Side-chain edits in a nanobody designed against a helix-turn-helix regulator

Target, a helix-turn-helix transcriptional regulator from Endozoicomonas atrinae: MGIERLIDTECLLQWTGYATLDELERFLKRQNIRYAKTGKDRLVTTQAAIDACFLQLPGNTEDDELIRAAEVEKLTGLNRMAIHRAERDGKFPNRIQIGPRSVAWKRSEITAWVEHRRLG

Starting nanobody: QVQLQESGGGLVQPGGSLTLSCAASGYTSNILSMGWFRQAPGKENEGVAAILSLIDSTTYADSVKGRFTISRDNAKDTVYLRMNSLKPEDTAIYYCASRTANPRRYTIDDYWGQGTQVTVSS

Co-folded model of the target and the binder:
Amino acid sequence: MGIERLIDTECLLQWTGYATLDELERFLKRQNIRYAKTGKDRLVTTQAAIDACFLQLPGNTEDDELIRAAEVEKLTGLNRMAIHRAERDGKFPNRIQIGPRSVAWKRSEITAWVEHRRLG
Amino acid sequence: QVQLQESGGGLVQPGGSLTLSCAASGYTSNILSMGWFRQAPGKENEGVAAILSLIDSTTYADSVKGRFTISRDNAKDTVYLRMNSLKPEDTAIYYCASRTANPRRYTIDDYWGQGTQVTVSS
């Protein structure tokens, strides 16, 4: 096992194509990527946090079922339009493309989102 | 804004090898990751492999680990899926996909290729 790699602001800007720290931070928050602010104009994240967000494949974990919009509606109480609005607001679990016209969500993320709202 | 073109599919015998390519064009500077998905007849799409554009961090579906290798070129516009020890159950349409940062909405846009058929049969 190697040393966990930190990914700094400069690398993240190059990777995402954003021009400013503010834009980068908006993106990271919107994608629910964990990061730490280490100064006024600096932030860092870890390779693990990036991998967890961007390298997950459907079917790699038996416990994290992918669910479609109908099940999301049932679990959240939101209709399709409300789900779209929640996604635009940036606090809803990210959709996962599973085909050219097919999307899904991780059940665990949806249930965690629902639980957070009940407790909050 | 990103177009993906797969190539390299075909008919191959069990135990054989095949390399798929996916060329990206358009606004490729915001590509966050690229990967391969597949759909066998009558089955749901499944993820096969993915690679991060920042660093060559990779992941694979359990069913292909040790047999398939994803890589990308130095220009970072093309990804490859090297498939070894192919089995009949690998028969599927293979799709290249990219996840791209949206510069205005701070969301992720997904782009998909047309797919390329891989058939593993004697």

The site centers on target W15, F27, I50 and F54, helical residues that offer a nonpolar surface to the nanobody's CDR loops. Around them lie polar Q47 and D51, the loop containing L55, and a strand containing Q97. Numbering is sequential along each chain, not by an antibody scheme. All structures and binding changes here are computed, and none has been measured. Each mutant is built on and compared with the baseline, the best design so far, and edits always refer to the nanobody.

The first mutant is S53V+Y106G. S53 in CDR2 hydrogen-bonds to target W15, while Y106 in CDR3 lies against target Y18, E23, R26 and F27 and makes a backbone hydrogen bond to Q31. The mutant is a far poorer predicted binder, with no reliable binding mode. Losing the broad aromatic ring is a plausible cause, although valine also removes a hydroxyl.

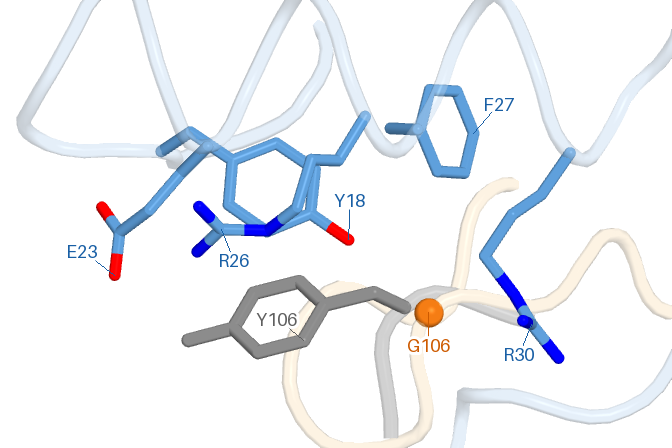
Y106G beside target Y18, E23, R26 and F27, with the old side chain gray, the new residue orange and the target blue. These views use one predicted model apiece and draw its polar contacts as dashes; the text follows the consensus of the predictions, so the two can differ.

In L52F+S57T+R105P, the replaced CDR2 leucine touches target I50, F54 and L55, the serine hydrogen-bonds to Q47 and D51, and the CDR3 arginine grazes R30 and R88. The edits are predicted to destabilize the complex severely. No dependable structure emerges, so crowding in CDR2 cannot be distinguished from a proline-constrained CDR3.

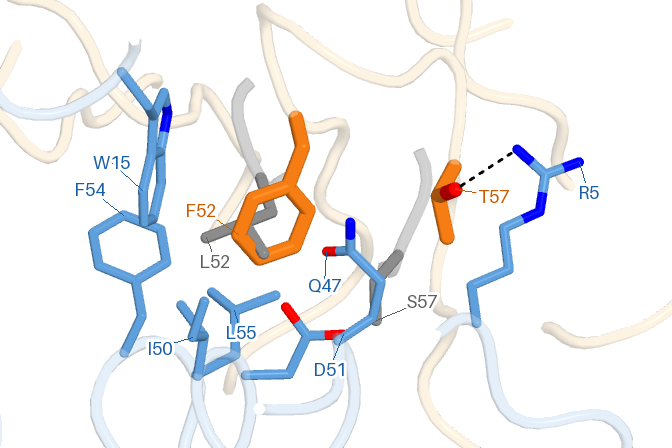
L52F and S57T near target Q47, I50, D51, F54 and L55.

N30D+L52V changes the same leucine and a CDR1 asparagine that hydrogen-bonds to the backbone of target T16. Expected affinity is about unchanged, and the baseline stays. D30 only brushes target T16 and G17, V52 meets W15 and L55, and nanobody R99 gains contact with target F54. A smaller aliphatic residue thus seems tolerable at 52.

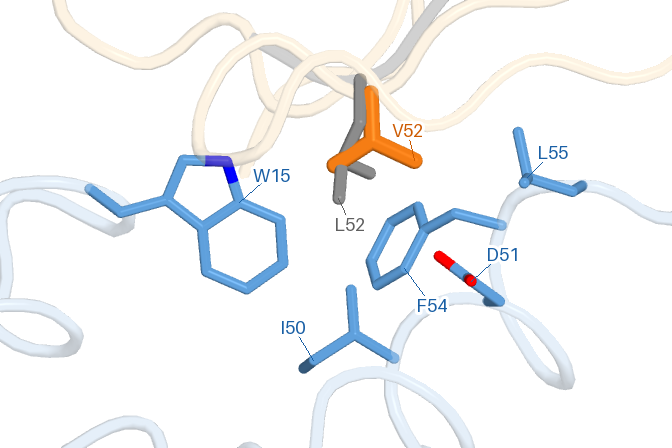
L52V near target W15, I50, F54 and L55.

N30S+T59I+R105N revisits N30 and R105 and adds T59 in CDR2, which rests on target L55 and L57. This is a better predicted binder and becomes the baseline. S30 lightly touches target W15, T16 and G17, I59 contacts L55, and N105 forms a backbone hydrogen bond to R30. Isoleucine may suit its leucine neighbor, and removing a positive charge near target arginines may help, but no edit is isolated.

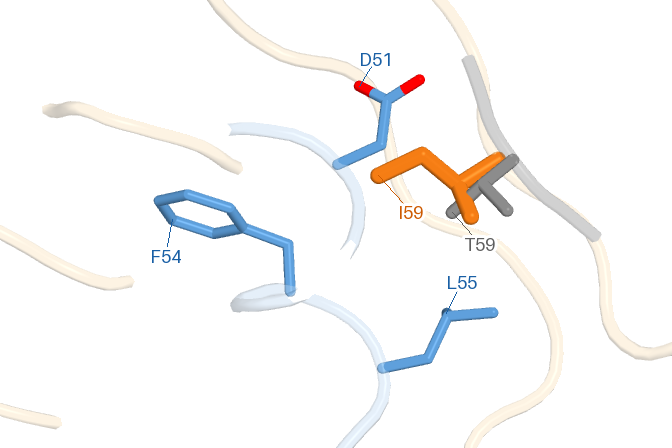
T59I near target D51, F54 and L55, with the old binder overlaid on the new pose.

I59H replaces the new isoleucine against target L55. The edit is predicted to leave the complex about as stable, and it is not kept. Histidine touches target L55 and L57 and hydrogen-bonds to N60, while nanobody S57 loses its bond to target Q47. These changes may cancel.

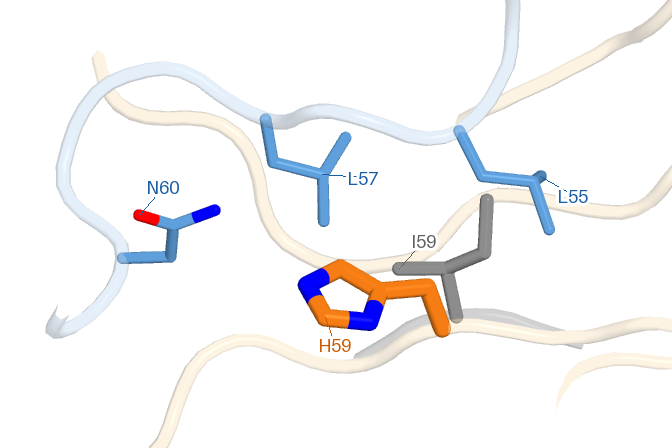
I59H near target L55, L57 and N60, with the old binder overlaid on the new pose.

L32V+S53G+L54Y alters residues around target W15. L32 in CDR1 makes a backbone hydrogen bond to it and nestles among W15, T16, F27 and F54; nanobody S53 now barely reaches it; and nanobody L54 contacts target I7, C11 and W15. The combination is expected to reduce affinity sharply. V32 keeps the bond but loses T16 and F27, G53 remains marginal, and Y54 meets C11, Q14 and W15. Valine may be too short, though the other edits could contribute.

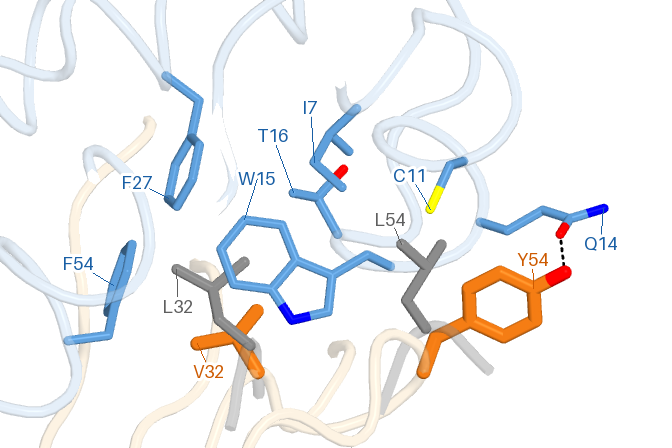
L32V and L54Y near target C11, Q14, W15, F27 and F54.

In the baseline for S30Y+L52W+S57Q, S30 skims target W15, T16 and G17, L52 contacts W15, I50 and F54, and S57 hydrogen-bonds to Q47. The result is a poorer predicted binder. Y30 reaches target G17 and Y18, and W52 adds D51 and L55, but Q57 touches Q47 without the hydrogen bond. Wider contact may not repay the extra bulk and the lost bond.

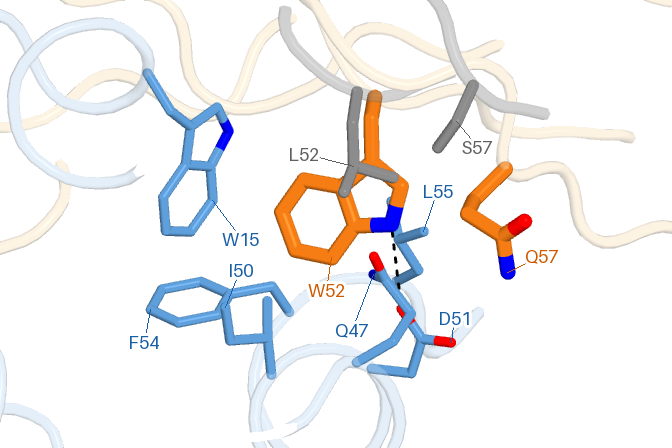
L52W and S57Q near target W15, Q47, I50, D51 and F54.

D56G+N102S replaces a CDR2 aspartate with no lasting target contact and a CDR3 asparagine whose backbone bonds to target Y18. The pair is predicted to stabilize the complex and is carried forward. G56 likewise makes no steady contact and S102 keeps the bond, while nanobody I55 gains a backbone hydrogen bond to target R5 and contact with I50. Glycine may let CDR2 settle closer, but the two edits are not separated.

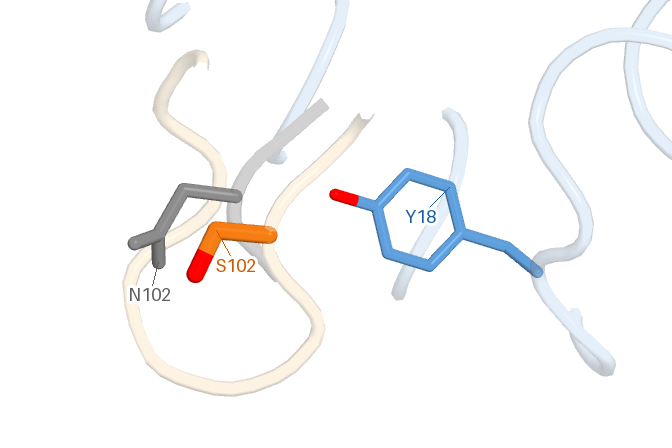
N102S beside target Y18, with the old binder overlaid on the new pose.

L32G removes the side chain lying among target W15, T16, F27 and F54. A large reduction in affinity is expected. Glycine only grazes F54, and the hydrogen bonds from nanobody residues 30, 32 and 53 to target T16 and W15 disappear. Nanobody S33 gains contact with target F54, apparently a poor substitute for a leucine that anchors its neighbors.

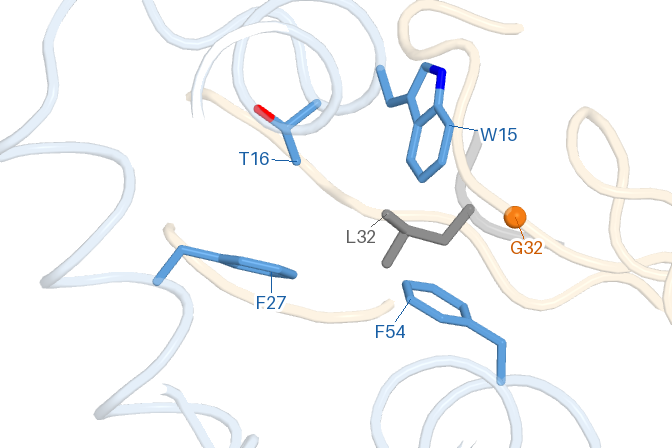
L32G near target W15, T16, F27 and F54.

L32A puts a methyl group in place of the same leucine side chain. It is a much poorer predicted binder. Alanine retains the backbone bond and touches target W15 and F54, but not T16 or F27. Nanobody S33 and R99 gain hydrogen bonds, while S30, S53 and I55 lose theirs. As with valine, the side chain probably underfills the space.

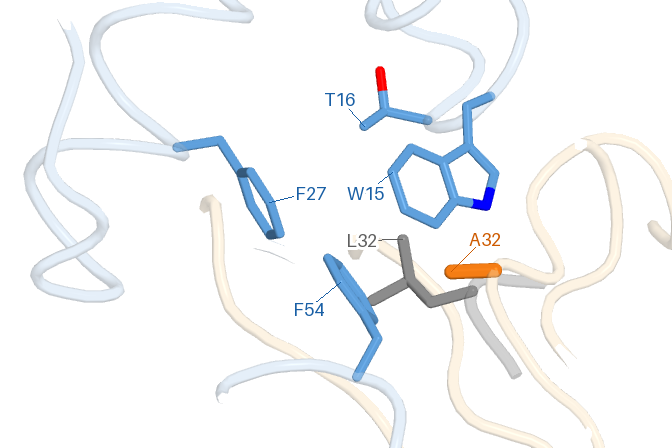
L32A near target W15, T16, F27 and F54.

L32G+L52Q combines the glycine edit with a polar replacement for L52, which now touches target F54 and L55. Strong destabilization of the complex is predicted. G32 makes only glancing contact with target W15 and F54, and Q52 lies against W15 and L55. Since L32G alone does comparable predicted harm, little can be concluded about glutamine.

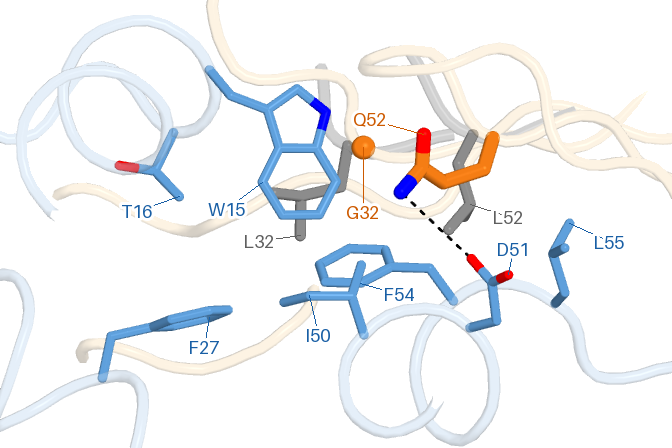
L32G and L52Q near target W15, F27, F54 and L55.

S57N+Y106V changes the serine bonded to target Q47 and D51 and the tyrosine spanning Y18, E23, R26, F27 and R30. These edits are expected to reduce affinity. N57 keeps the D51 bond but loses Q47 and its contact with target L55. V106 retains much of the tyrosine's footprint, but not R30 or the backbone bond to Q31. Either loss could be responsible.

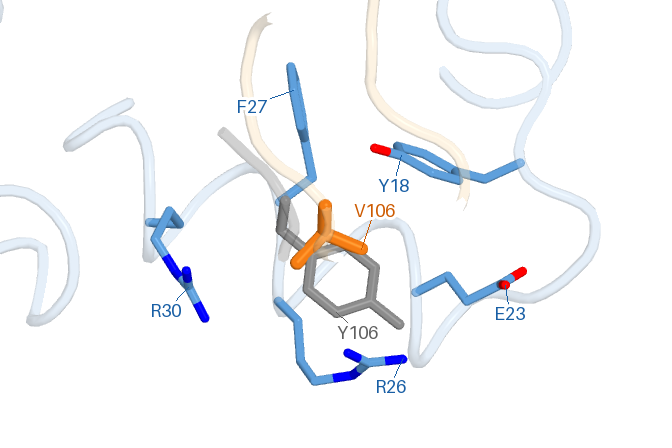
Y106V near target Y18, E23, R26, F27 and R30.

S57F alone replaces that serine, which bonds to target Q47 and D51 and touches L55. The edit is predicted to destabilize the complex greatly. Phenylalanine contacts target R5, I7 and Q47 without the hydrogen bonds, and the nanobody shifts, moving its framework F37 from target P58 to L55, Q56 and L57. Together with the threonine, glutamine and asparagine mutants, this suggests a site suited to a small hydroxyl side chain.

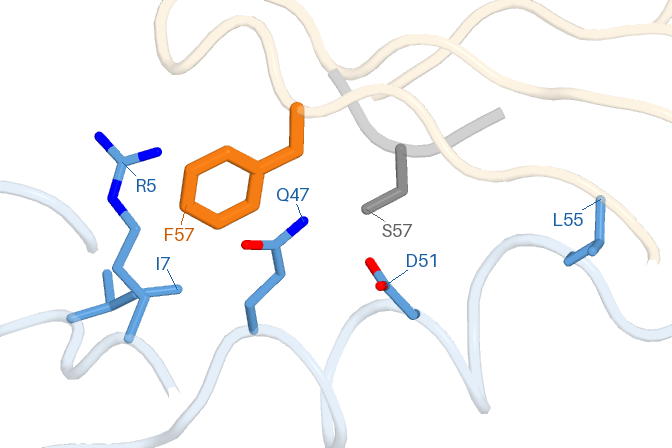
S57F near target R5, I7, Q47 and D51.

S29N+L32M+R99Y edits L32 in its pocket between target W15 and F27, along with two lightly engaged residues: S29 near target Q14 through G17, and R99 near C53 and F54. The mutant is a far poorer predicted binder. N29 has no steady contact, M32 keeps the leucine's partners except T16, and Y99 presses against target F54. The nanobody shifts, and its S30 and S53 lose hydrogen bonds. The contacts do not single out a cause.

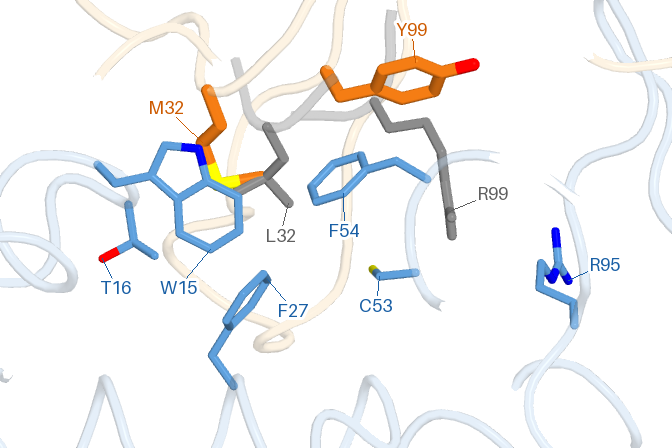
L32M and R99Y near target W15, F27, C53 and F54.

D110N neutralizes a CDR3 aspartate that rests against target Q97. It is expected to enhance affinity and becomes the baseline. N110 hydrogen-bonds to the backbone of target R95, touches I96 and pairs backbone to backbone with Q97. Nanobody Y111 and W112 gain contact with target Q97 and I96, respectively. Unlike a carboxylate, an amide can donate a hydrogen bond to a backbone carbonyl, which probably helps seat the loop along this strand.

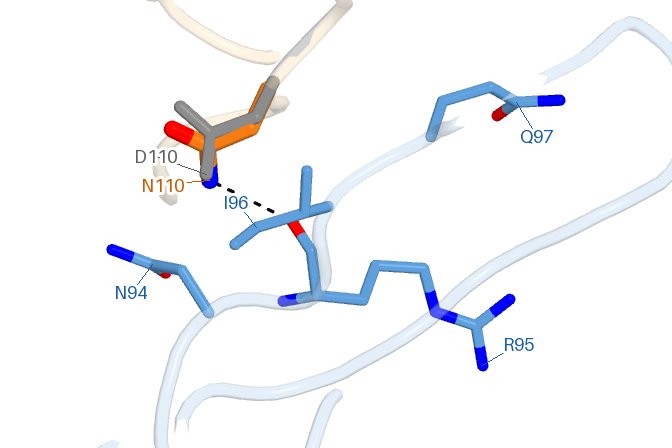
D110N near target R95, I96 and Q97, with the old binder overlaid on the new pose.

In L52N+N105Q+I108L, the outgoing L52 touches target F54 and L55, N105 touches R88, and I108 in CDR3 lies against F27, Q31 and F54. Affinity is expected to fall steeply. N52 and Q105 make only faint contact, L108 keeps the isoleucine's partners, and the nanobody shifts, breaking the bond from its N110 to target R95. A polar residue at 52 may fit its nonpolar surroundings badly, but that edit is not tested alone.

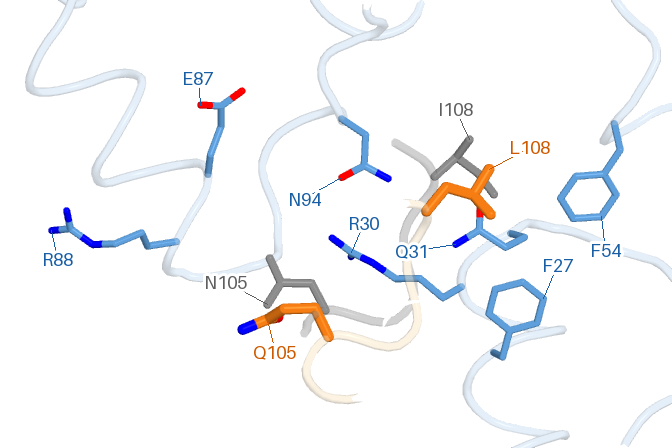
N105Q and I108L near target F27, R30, Q31, F54 and R88.

The best design carries N30S+D56G+T59I+N102S+R105N+D110N and is a far better predicted binder than the start, with a confidently modelled interface.

Final nanobody: QVQLQESGGGLVQPGGSLTLSCAASGYTSSILSMGWFRQAPGKENEGVAAILSLIGSTIYADSVKGRFTISRDNAKDTVYLRMNSLKPEDTAIYYCASRTASPRNYTIDNYWGQGTQVTVSS

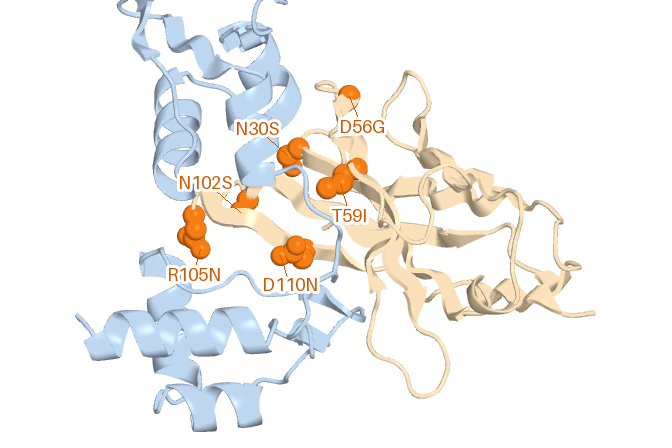
The final complex, with the target pale blue, the nanobody pale orange and side chains that differ from the start as orange spheres.

For this target, the predictions most clearly favor leucine at nanobody position 32, filling the space among target W15, T16, F27 and F54; serine at 57, bonding to Q47 and D51; and asparagine at 110, engaging the backbone from R95 to Q97. Evidence from combined edits also favors keeping an aliphatic residue at 52 near target F54 and L55, and tyrosine at 106 across Y18, E23, R26 and F27. Position 59 accepts isoleucine or histidine, while S30, G56, S102 and N105 are supported only as parts of their combinations. The predictions argue against shrinking residue 32 or placing a bulky ring at 57 and, less firmly, against aromatic or polar residues at 52 and small ones at 106.